The target was a DRTGG domain-containing protein.

Target sequence: MKVSEIVETLDAKVFIGQDHLDLDVQSACGADLMSDVMAFVKERVVLLTGLMNPQALRTADLLDIKVIVFVRGKKPTADLIEMAEEMGMILMTTKYSMFLACGRLYEAGLKRGGIREIS

Starting minibinder sequence: QSASEKKRDARKLLSMIKDLREASDSDVLPAKVVKKILRRFGLDPSGVDGKDYYTFDEFDDIVRDIARRLQ

Computed backbone of the complex, before any changes:
């Protein structure tokens, strides 16, 4: 799925990374805890989150996450956008809640995600 | 990449582990994440073995041990 299709599917506002909208993603991760992001990280993932702090971006960068969707209409600060630019990330915001955003992407064909075995 | 460059990268990673620990809601992280981060810094992940999860202190020790072996 192209990031441009994610933008359309989520009615998203792109804050940075507009020149990378042809990037492919293969999986999605919806998480509001850094331990869950780390547990469910995959290759070529879009992260859907309500986390708006610099440490969340640094963690995402360490994990090679290039695409971040903020849910519930949360807008990144100018400082967060500047950090994302330096990291080569695409930041966008959707009006949808986590459930609706993930559901819309799943219905549009982005059906791969992380799993954790029950132990 | 020279041993000197790898040692510098190891010191950068030690600083980033400190930041990652402060951002995390957990005292542990998955072995797969430890390996992924080590590879990103060009460091040998072969010492990450036998556990599914590592503490941030264990991750710090792994990086310090790698740096020592580069001498």
């Amino acid at each position: 799925m192209k990031v441009s299709e994610i933008v359309e599917t989520l009615d998203a506002k792109v804050f940075i990374g507009q020149d990378h909208l042809d990037l492919d993603v293969q999986s999605a991760c919806g998480a509001d805890l850094m331990s869950d992001v780390m547990a469910f990280v995959k290759e070529r993932v879009v992260l859907l989150t309500g986390l708006m702090n610099p440490q969340a971006l640094r963690t995402a960068d360490l994990l090679d996450i290039k695409v971040i969707v903020f849910v519930r209409g949360k807008k990144p600060t100018a400082d967060l956008i500047e950090m994302a630019e330096e990291m080569g990330m695409i930041l966008m915001t959707t009006k949808y809640s986590m459930f609706l955003a993930c559901g819309r992407l799943y219905e549009a064909g982005l059906k791969r995600g992380g799993i954790r075995e029950i132990s | 990449q020279s041993a000197s460059e790898k040692k510098r990268d190891a010191r950068k990673l030690l600083s980033m582990i400190k930041d990652l620990r402060e951002a995390s809601d957990s005292d542990v992280l998955p072995a797969k994440v430890v390996k992924k981060i080590l590879r990103r810094f060009g460091l040998d992940p072969s010492g990450v073995d036998g556990k599914d999860y590592y503490t941030f202190d264990e991750f710090d020790d792994i990086v310090r041990d790698i740096a020592r072996r580069l001498q």

All structures and effects on binding described here were computed, not measured.

## Variant 1

The first variant was K36Q+I37Y+F56V. Binder K36 had formed a salt bridge with target E43 and rested against L63, while I37 and F56 only grazed target L62 and M38, respectively. The combination underperformed the starting design in silico, leaving that design as the incumbent. No reliable binding pose emerged; the lost charge or crowding by tyrosine may have contributed.

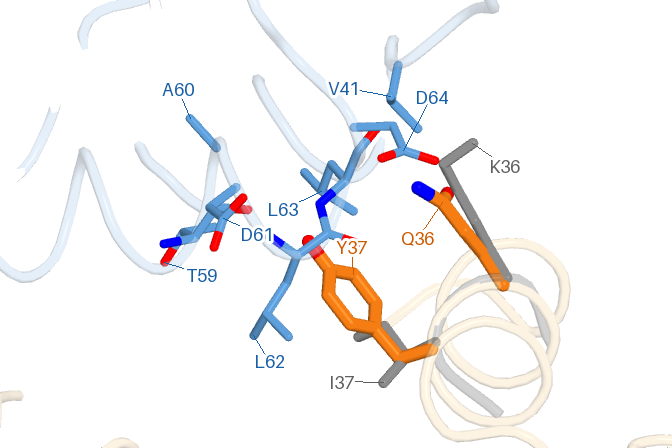
I37Y+K36Q laid onto the starting pose near target L62, L63 and D64, with old side chains gray, new ones orange and target residues blue. The close-ups each come from a single predicted structure, whose polar contacts are dashed; the text counts only contacts that most of the models share.

## Variant 2

In D25M+P30F+V33M, the loop residue D25 had touched target L33 and hydrogen-bonded to S35 and the M34 and S35 backbone. Binder P30 and V33 had both met target M38, with V33 also reaching L63. This was computed to be strongly unfavorable, and the binder could not be placed confidently. Methionine cannot reproduce aspartate's hydrogen bonds, one plausible cause.

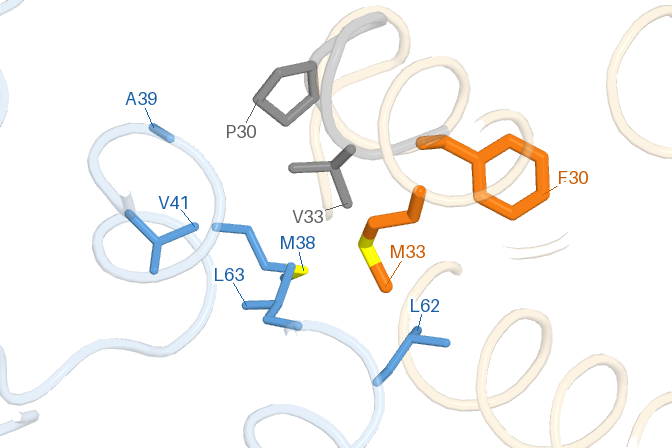
V33M+P30F beside target M38, A39 and L63.

## Variant 3

M16R+L20H+K36Q paired the glutamine substitution with mutations in helix 1, where M16 had contacted target L62, and L20 target M38 and T59. It underperformed in silico, with no dependable pose. Polar side chains probably suited this largely hydrophobic patch poorly.

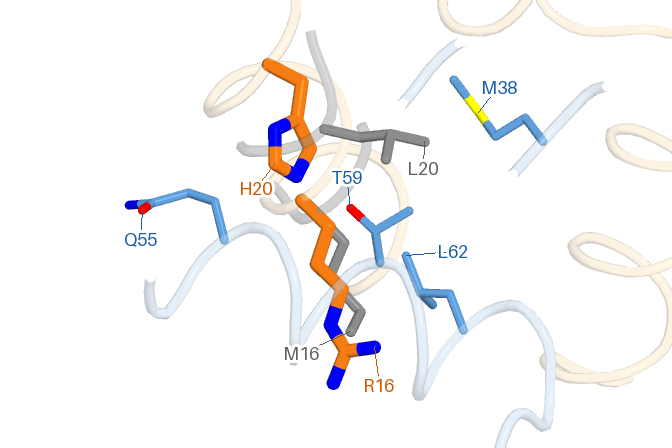
L20H+M16R laid onto the incumbent's pose near target M38, T59 and L62.

## Variant 4

Next came A23I+P30L+F56A. Binder A23 had sat against target Q55, and P30 against target M38, which F56 brushed. The variant fell far behind in silico and had no convincing placement. Larger residues may have crowded the interface, or losing phenylalanine may have loosened the binder's fold.

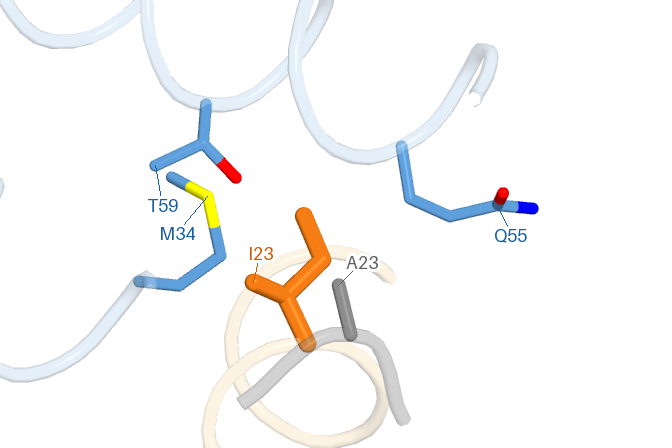
A23I laid onto the incumbent's pose near target M34, Q55 and T59.

## Variant 5

A23F+V33D+R40E+F41L altered contacts with target Q55, M38, L63 and L62. Binder R40 had also made salt bridges to target D61 and D64 and hydrogen bonds to the D61 and L62 backbone. The computed effect was strongly unfavorable. The pose was uncertain, but glutamate facing aspartates and aspartate facing hydrophobic residues were both likely liabilities.

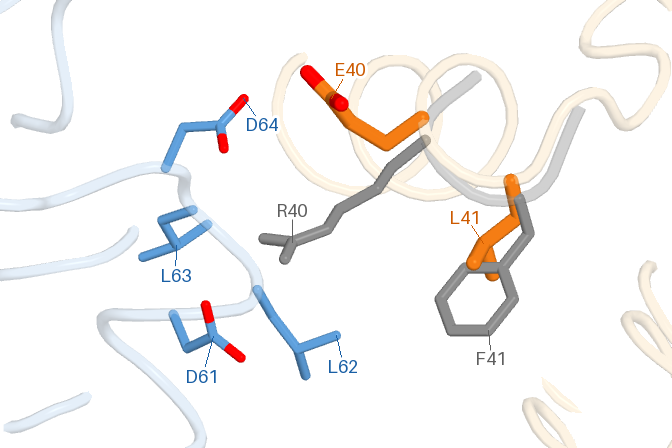
R40E+F41L laid onto the incumbent's pose near target D61, L62 and D64.

## Variant 6

D25V+R40L+F41N+Y53W replaced the hydrogen-bonding D25 and R40, along with F41, which had touched target L62, and Y53, which had hydrogen-bonded to target R116. It underperformed by a wide margin in silico. No trustworthy pose remained, perhaps because so much polar anchoring disappeared together.

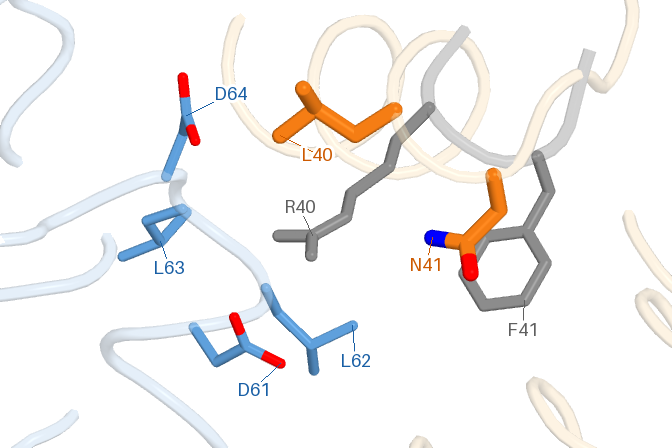
R40L+F41N beside target D61, L62 and D64.

## Variant 7

Of the residues mutated in S15D+K18E+V33A, only V33 had steadily touched the target, at M38 and L63. The result was computed to be about neutral, and the incumbent stayed. Alanine merely skimmed those residues, and binder K32 lost its hydrogen bond to the target A39 backbone. Possibly in compensation, binder D19 formed a salt bridge with target R58, while K32 and K36 settled against target V41.

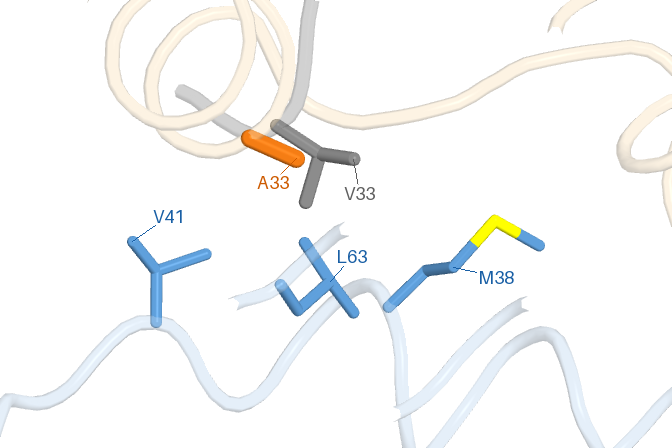
V33A beside target M38, V41 and L63.

## Variant 8

M16V+L20M+F41A revisited the hydrophobic patch, where M16 and F41 had touched target L62, and L20 target M38 and T59. It outperformed the starting design in silico and became the incumbent. Binder V16 still met target L62, M20 lay against T59 and L62, and A41 made no steady contact. Binder K36 gained a salt bridge to target D64. Flexible methionine with smaller neighbors may have fitted better around target L62.

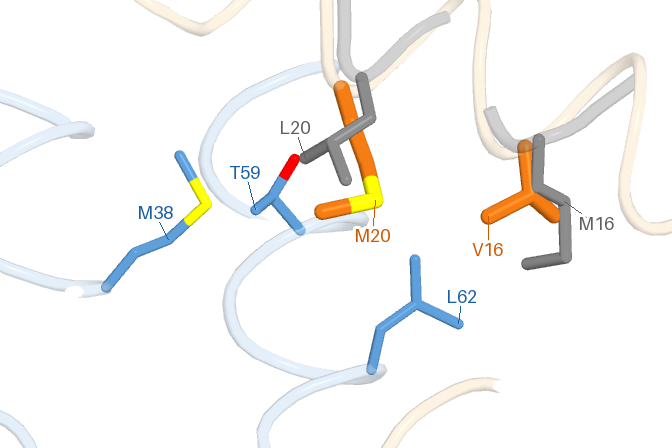
L20M+M16V beside target M38, T59 and L62.

## Variant 9

D19S+S24L+V33A removed a salt bridge to target R58, enlarged a serine that had grazed target M34, S35 and M38, and trimmed the valine facing M38 and L63. It was computed to be highly unfavorable, with no reliable pose. Since V33A had been tolerated in variant 7, the other mutations or the altered background probably mattered.

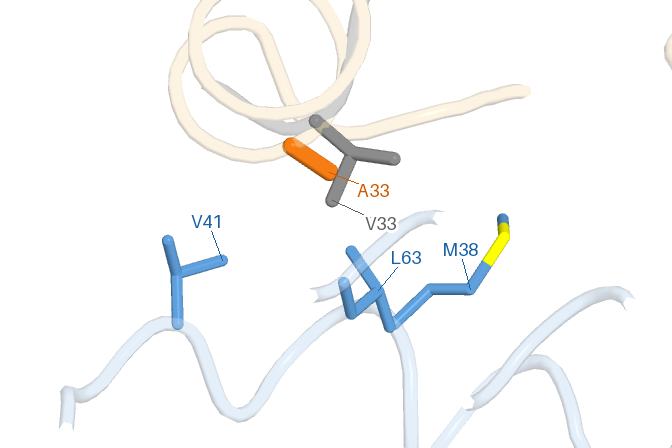
V33A near target M38, V41 and L63.

## Variant 10

Before E22L+S26L+K36F, binder E22 and S26 had lightly touched target Q55 and S35, respectively, while K36 had contacted target L63 and paired with E43 and D64. The variant underperformed in silico. The leucines pressed against target Q55 and S35, and phenylalanine against V41, L63 and D64. This packing may not have repaid the lost salt bridges, which included binder R40's to target D61.

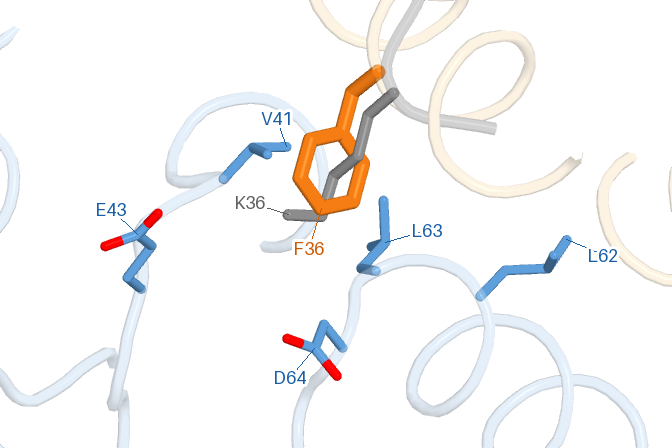
K36F beside target V41, E43, L63 and D64.

## Variant 11

V16G+K32R+K36F tested the same phenylalanine in different company. Binder V16 had touched target L62, and K32 had hydrogen-bonded to the target A39 backbone. Computed to be favorable, this became the incumbent. Arginine bonded to the backbone of both target M38 and A39, phenylalanine covered L63 and D64, and glycine scarcely reached L62. The same salt bridges vanished as in variant 10, suggesting that the difference lay in arginine's hydrogen bonding, the glycine or the absence of those leucines.

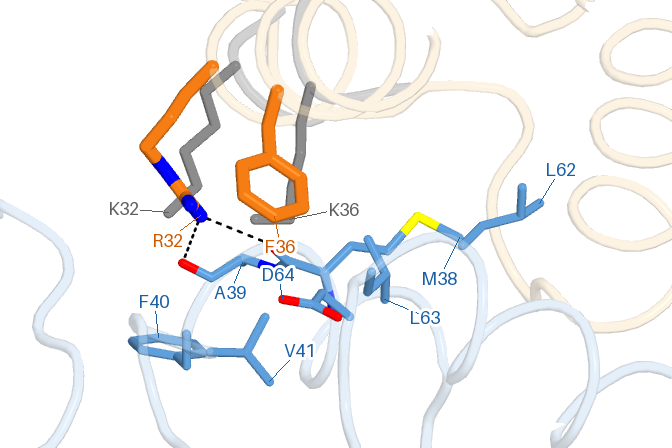
K36F+K32R beside target M38, A39, L63 and D64.

## Variant 12

G16M+D19Y+S26V+F36I changed residues that had grazed target L62 and S35, plus D19, paired with target R58, and F36, resting on target L63 and D64. In silico it underperformed badly, and its placement was unresolved. Added bulk on helix 1 or loss of the aromatic ring could have been responsible.

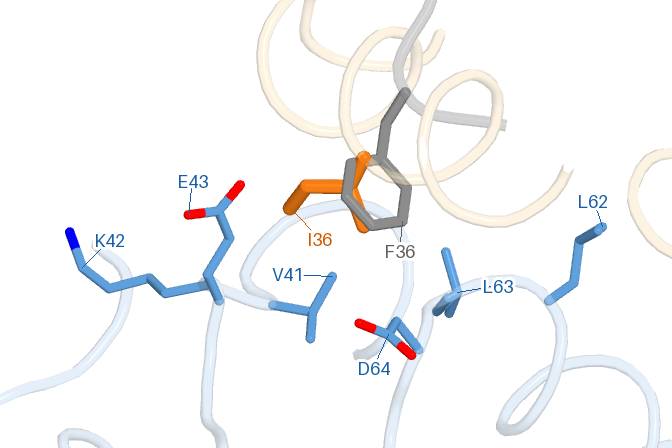
F36I beside target V41, L63 and D64.

## Variant 13

In K12N+D19S+P45T+D65N, only D19 had held a steady contact, its salt bridge and packing with target R58. The variant outperformed the incumbent in silico and replaced it. Binder N12 made a backbone hydrogen bond with target R58, S19 nestled against target Q55 and R58, and binder I37 engaged target L62. Helix 1 may have seated more closely, and the salt bridge was evidently dispensable here.

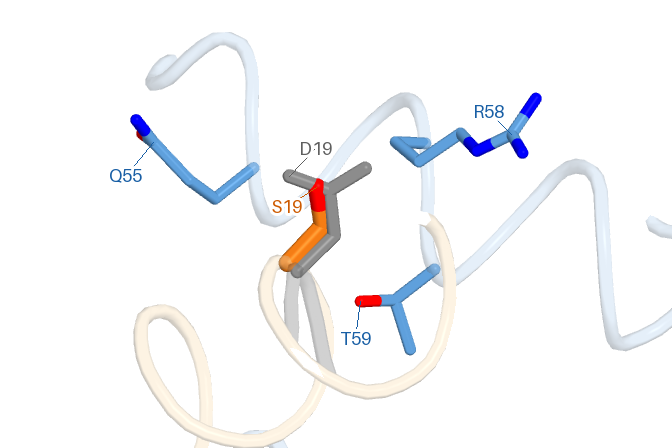
D19S beside target Q55, R58 and T59.

## Variant 14

K6L+K7I+R32E replaced lysines without steady target contacts and the arginine bonded to the target M38 and A39 backbone. The outcome was computed to be unfavorable. None of the new residues held the target, and binder V33 left target M38, although F36 and I37 gained packing. Glutamate cannot donate hydrogen bonds to backbone carbonyls, making R32E the likeliest cause.

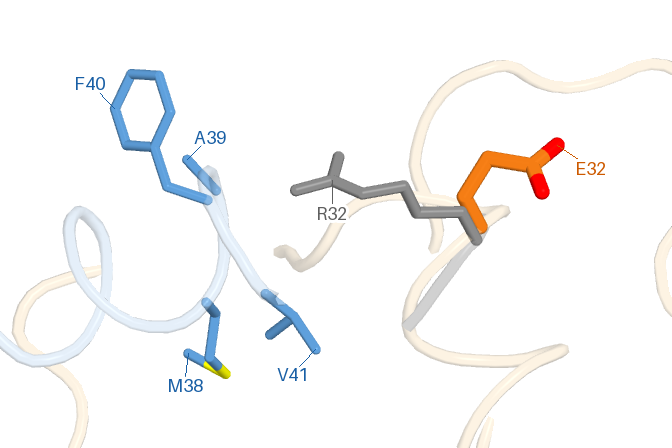
R32E beside target M38, A39 and F40.

## Variant 15

S4A+D44S+V48A involved only residues lacking steady target contacts. It underperformed the incumbent in silico. The replacements also stayed clear of the target, and binder I37 gained contact with target L63, so the contacts did not explain the result.

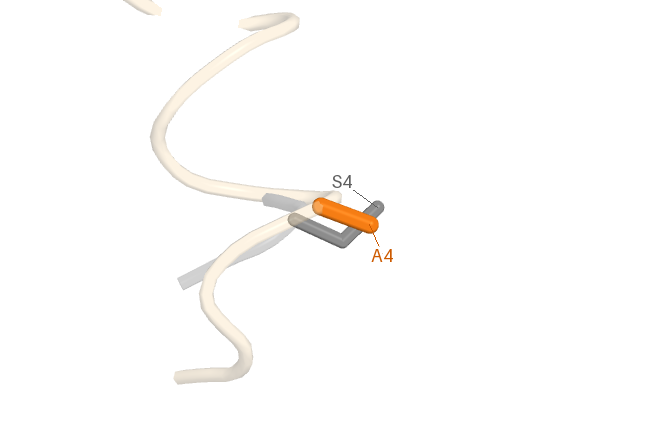
S4A, with no target residue close enough to be drawn.

## Variant 16

A23S+D25E+L29Y+Y53I altered the residues facing target Q55, L33 through S35, M38 and R116, respectively. It was computed to be much less favorable than the incumbent and yielded no credible pose. Glutamate kept aspartate's charge but may have been too long for its hydrogen bonds; isoleucine also lacked tyrosine's hydroxyl.

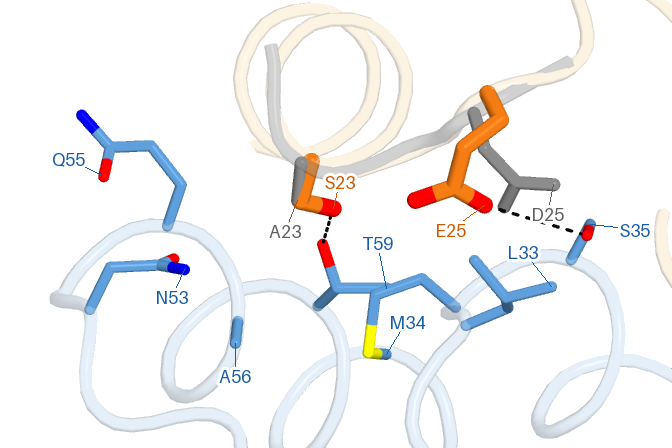
A23S+D25E beside target L33, M34, S35 and Q55.

## Variant 17

With E22S+D25Y+F36D, the affected contacts were packing against target Q55, hydrogen bonds to M34 and S35, and packing against L63 and D64. The variant underperformed sharply in silico, its pose undetermined. Tyrosine probably disrupted the loop's hydrogen bonds, and the new aspartate may have repelled target D64.

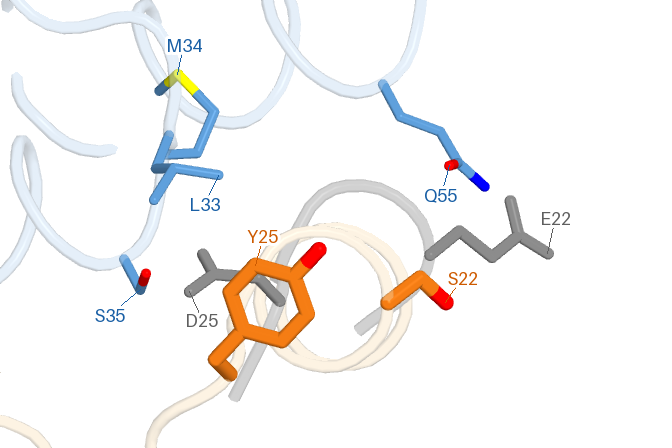
D25Y+E22S beside target M34, S35 and Q55.

## Variant 18

R32K+F36L+Y53L replaced the partners of the target M38 and A39 backbone, of L63 and D64, and of R116. These mutations were computed to be unfavorable. Lysine bonded only to target A39, L36 touched only target L63, and L53 made no steady contact. Each position gave something up, so any could have contributed.

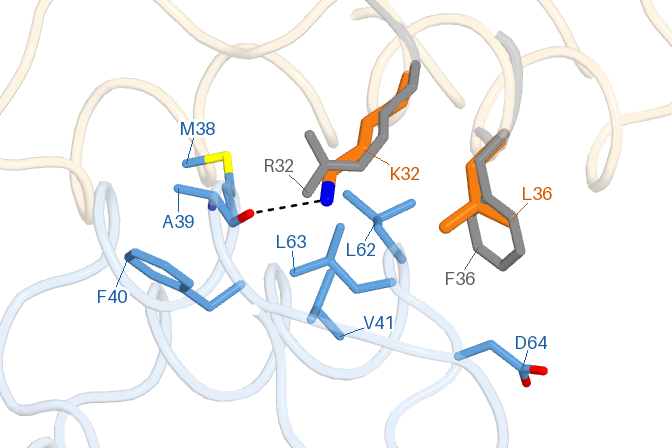
R32K+F36L beside target M38, A39, L63 and D64.

## The resulting design

The best design was variant 13, which carried forward the mutations of variants 8 and 11. Relative to the start it was K12N+M16G+D19S+L20M+K32R+K36F+F41A+P45T+D65N, and it was computed to be far more favorable, with a confidently predicted interface.

Final sequence: QSASEKKRDARNLLSGIKSMREASDSDVLPARVVKFILRRAGLDTSGVDGKDYYTFDEFDDIVRNIARRLQ

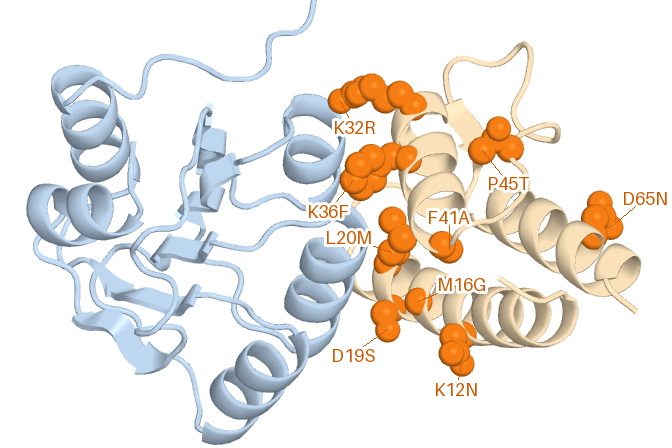
The final complex, with the target pale blue, the binder pale orange and side chains that differ from the start as orange spheres.

Because mutations always came in groups, preferences at single positions remain inferences. The predictions favored a hydrophobic center, with binder M20, L29, V33 and I37 covering target M38, T59 and L62, and aromatic F36 against target L63 and D64. Small residues at binder positions 16, 19, 23 and 41 suited this arrangement.

Around that center, they favored well-placed polar groups: aspartate at 25 for target M34 and S35, arginine at 32 for the target M38 and A39 backbone, arginine at 40 for target D61 and D64, and tyrosine at 53 for target R116. Every variant that replaced binder D25, A23 or R40 did far worse in silico. The predictions also argued against acidic residues at binder positions 32, 33, 36 and 40, and against large polar residues at 16 and 20.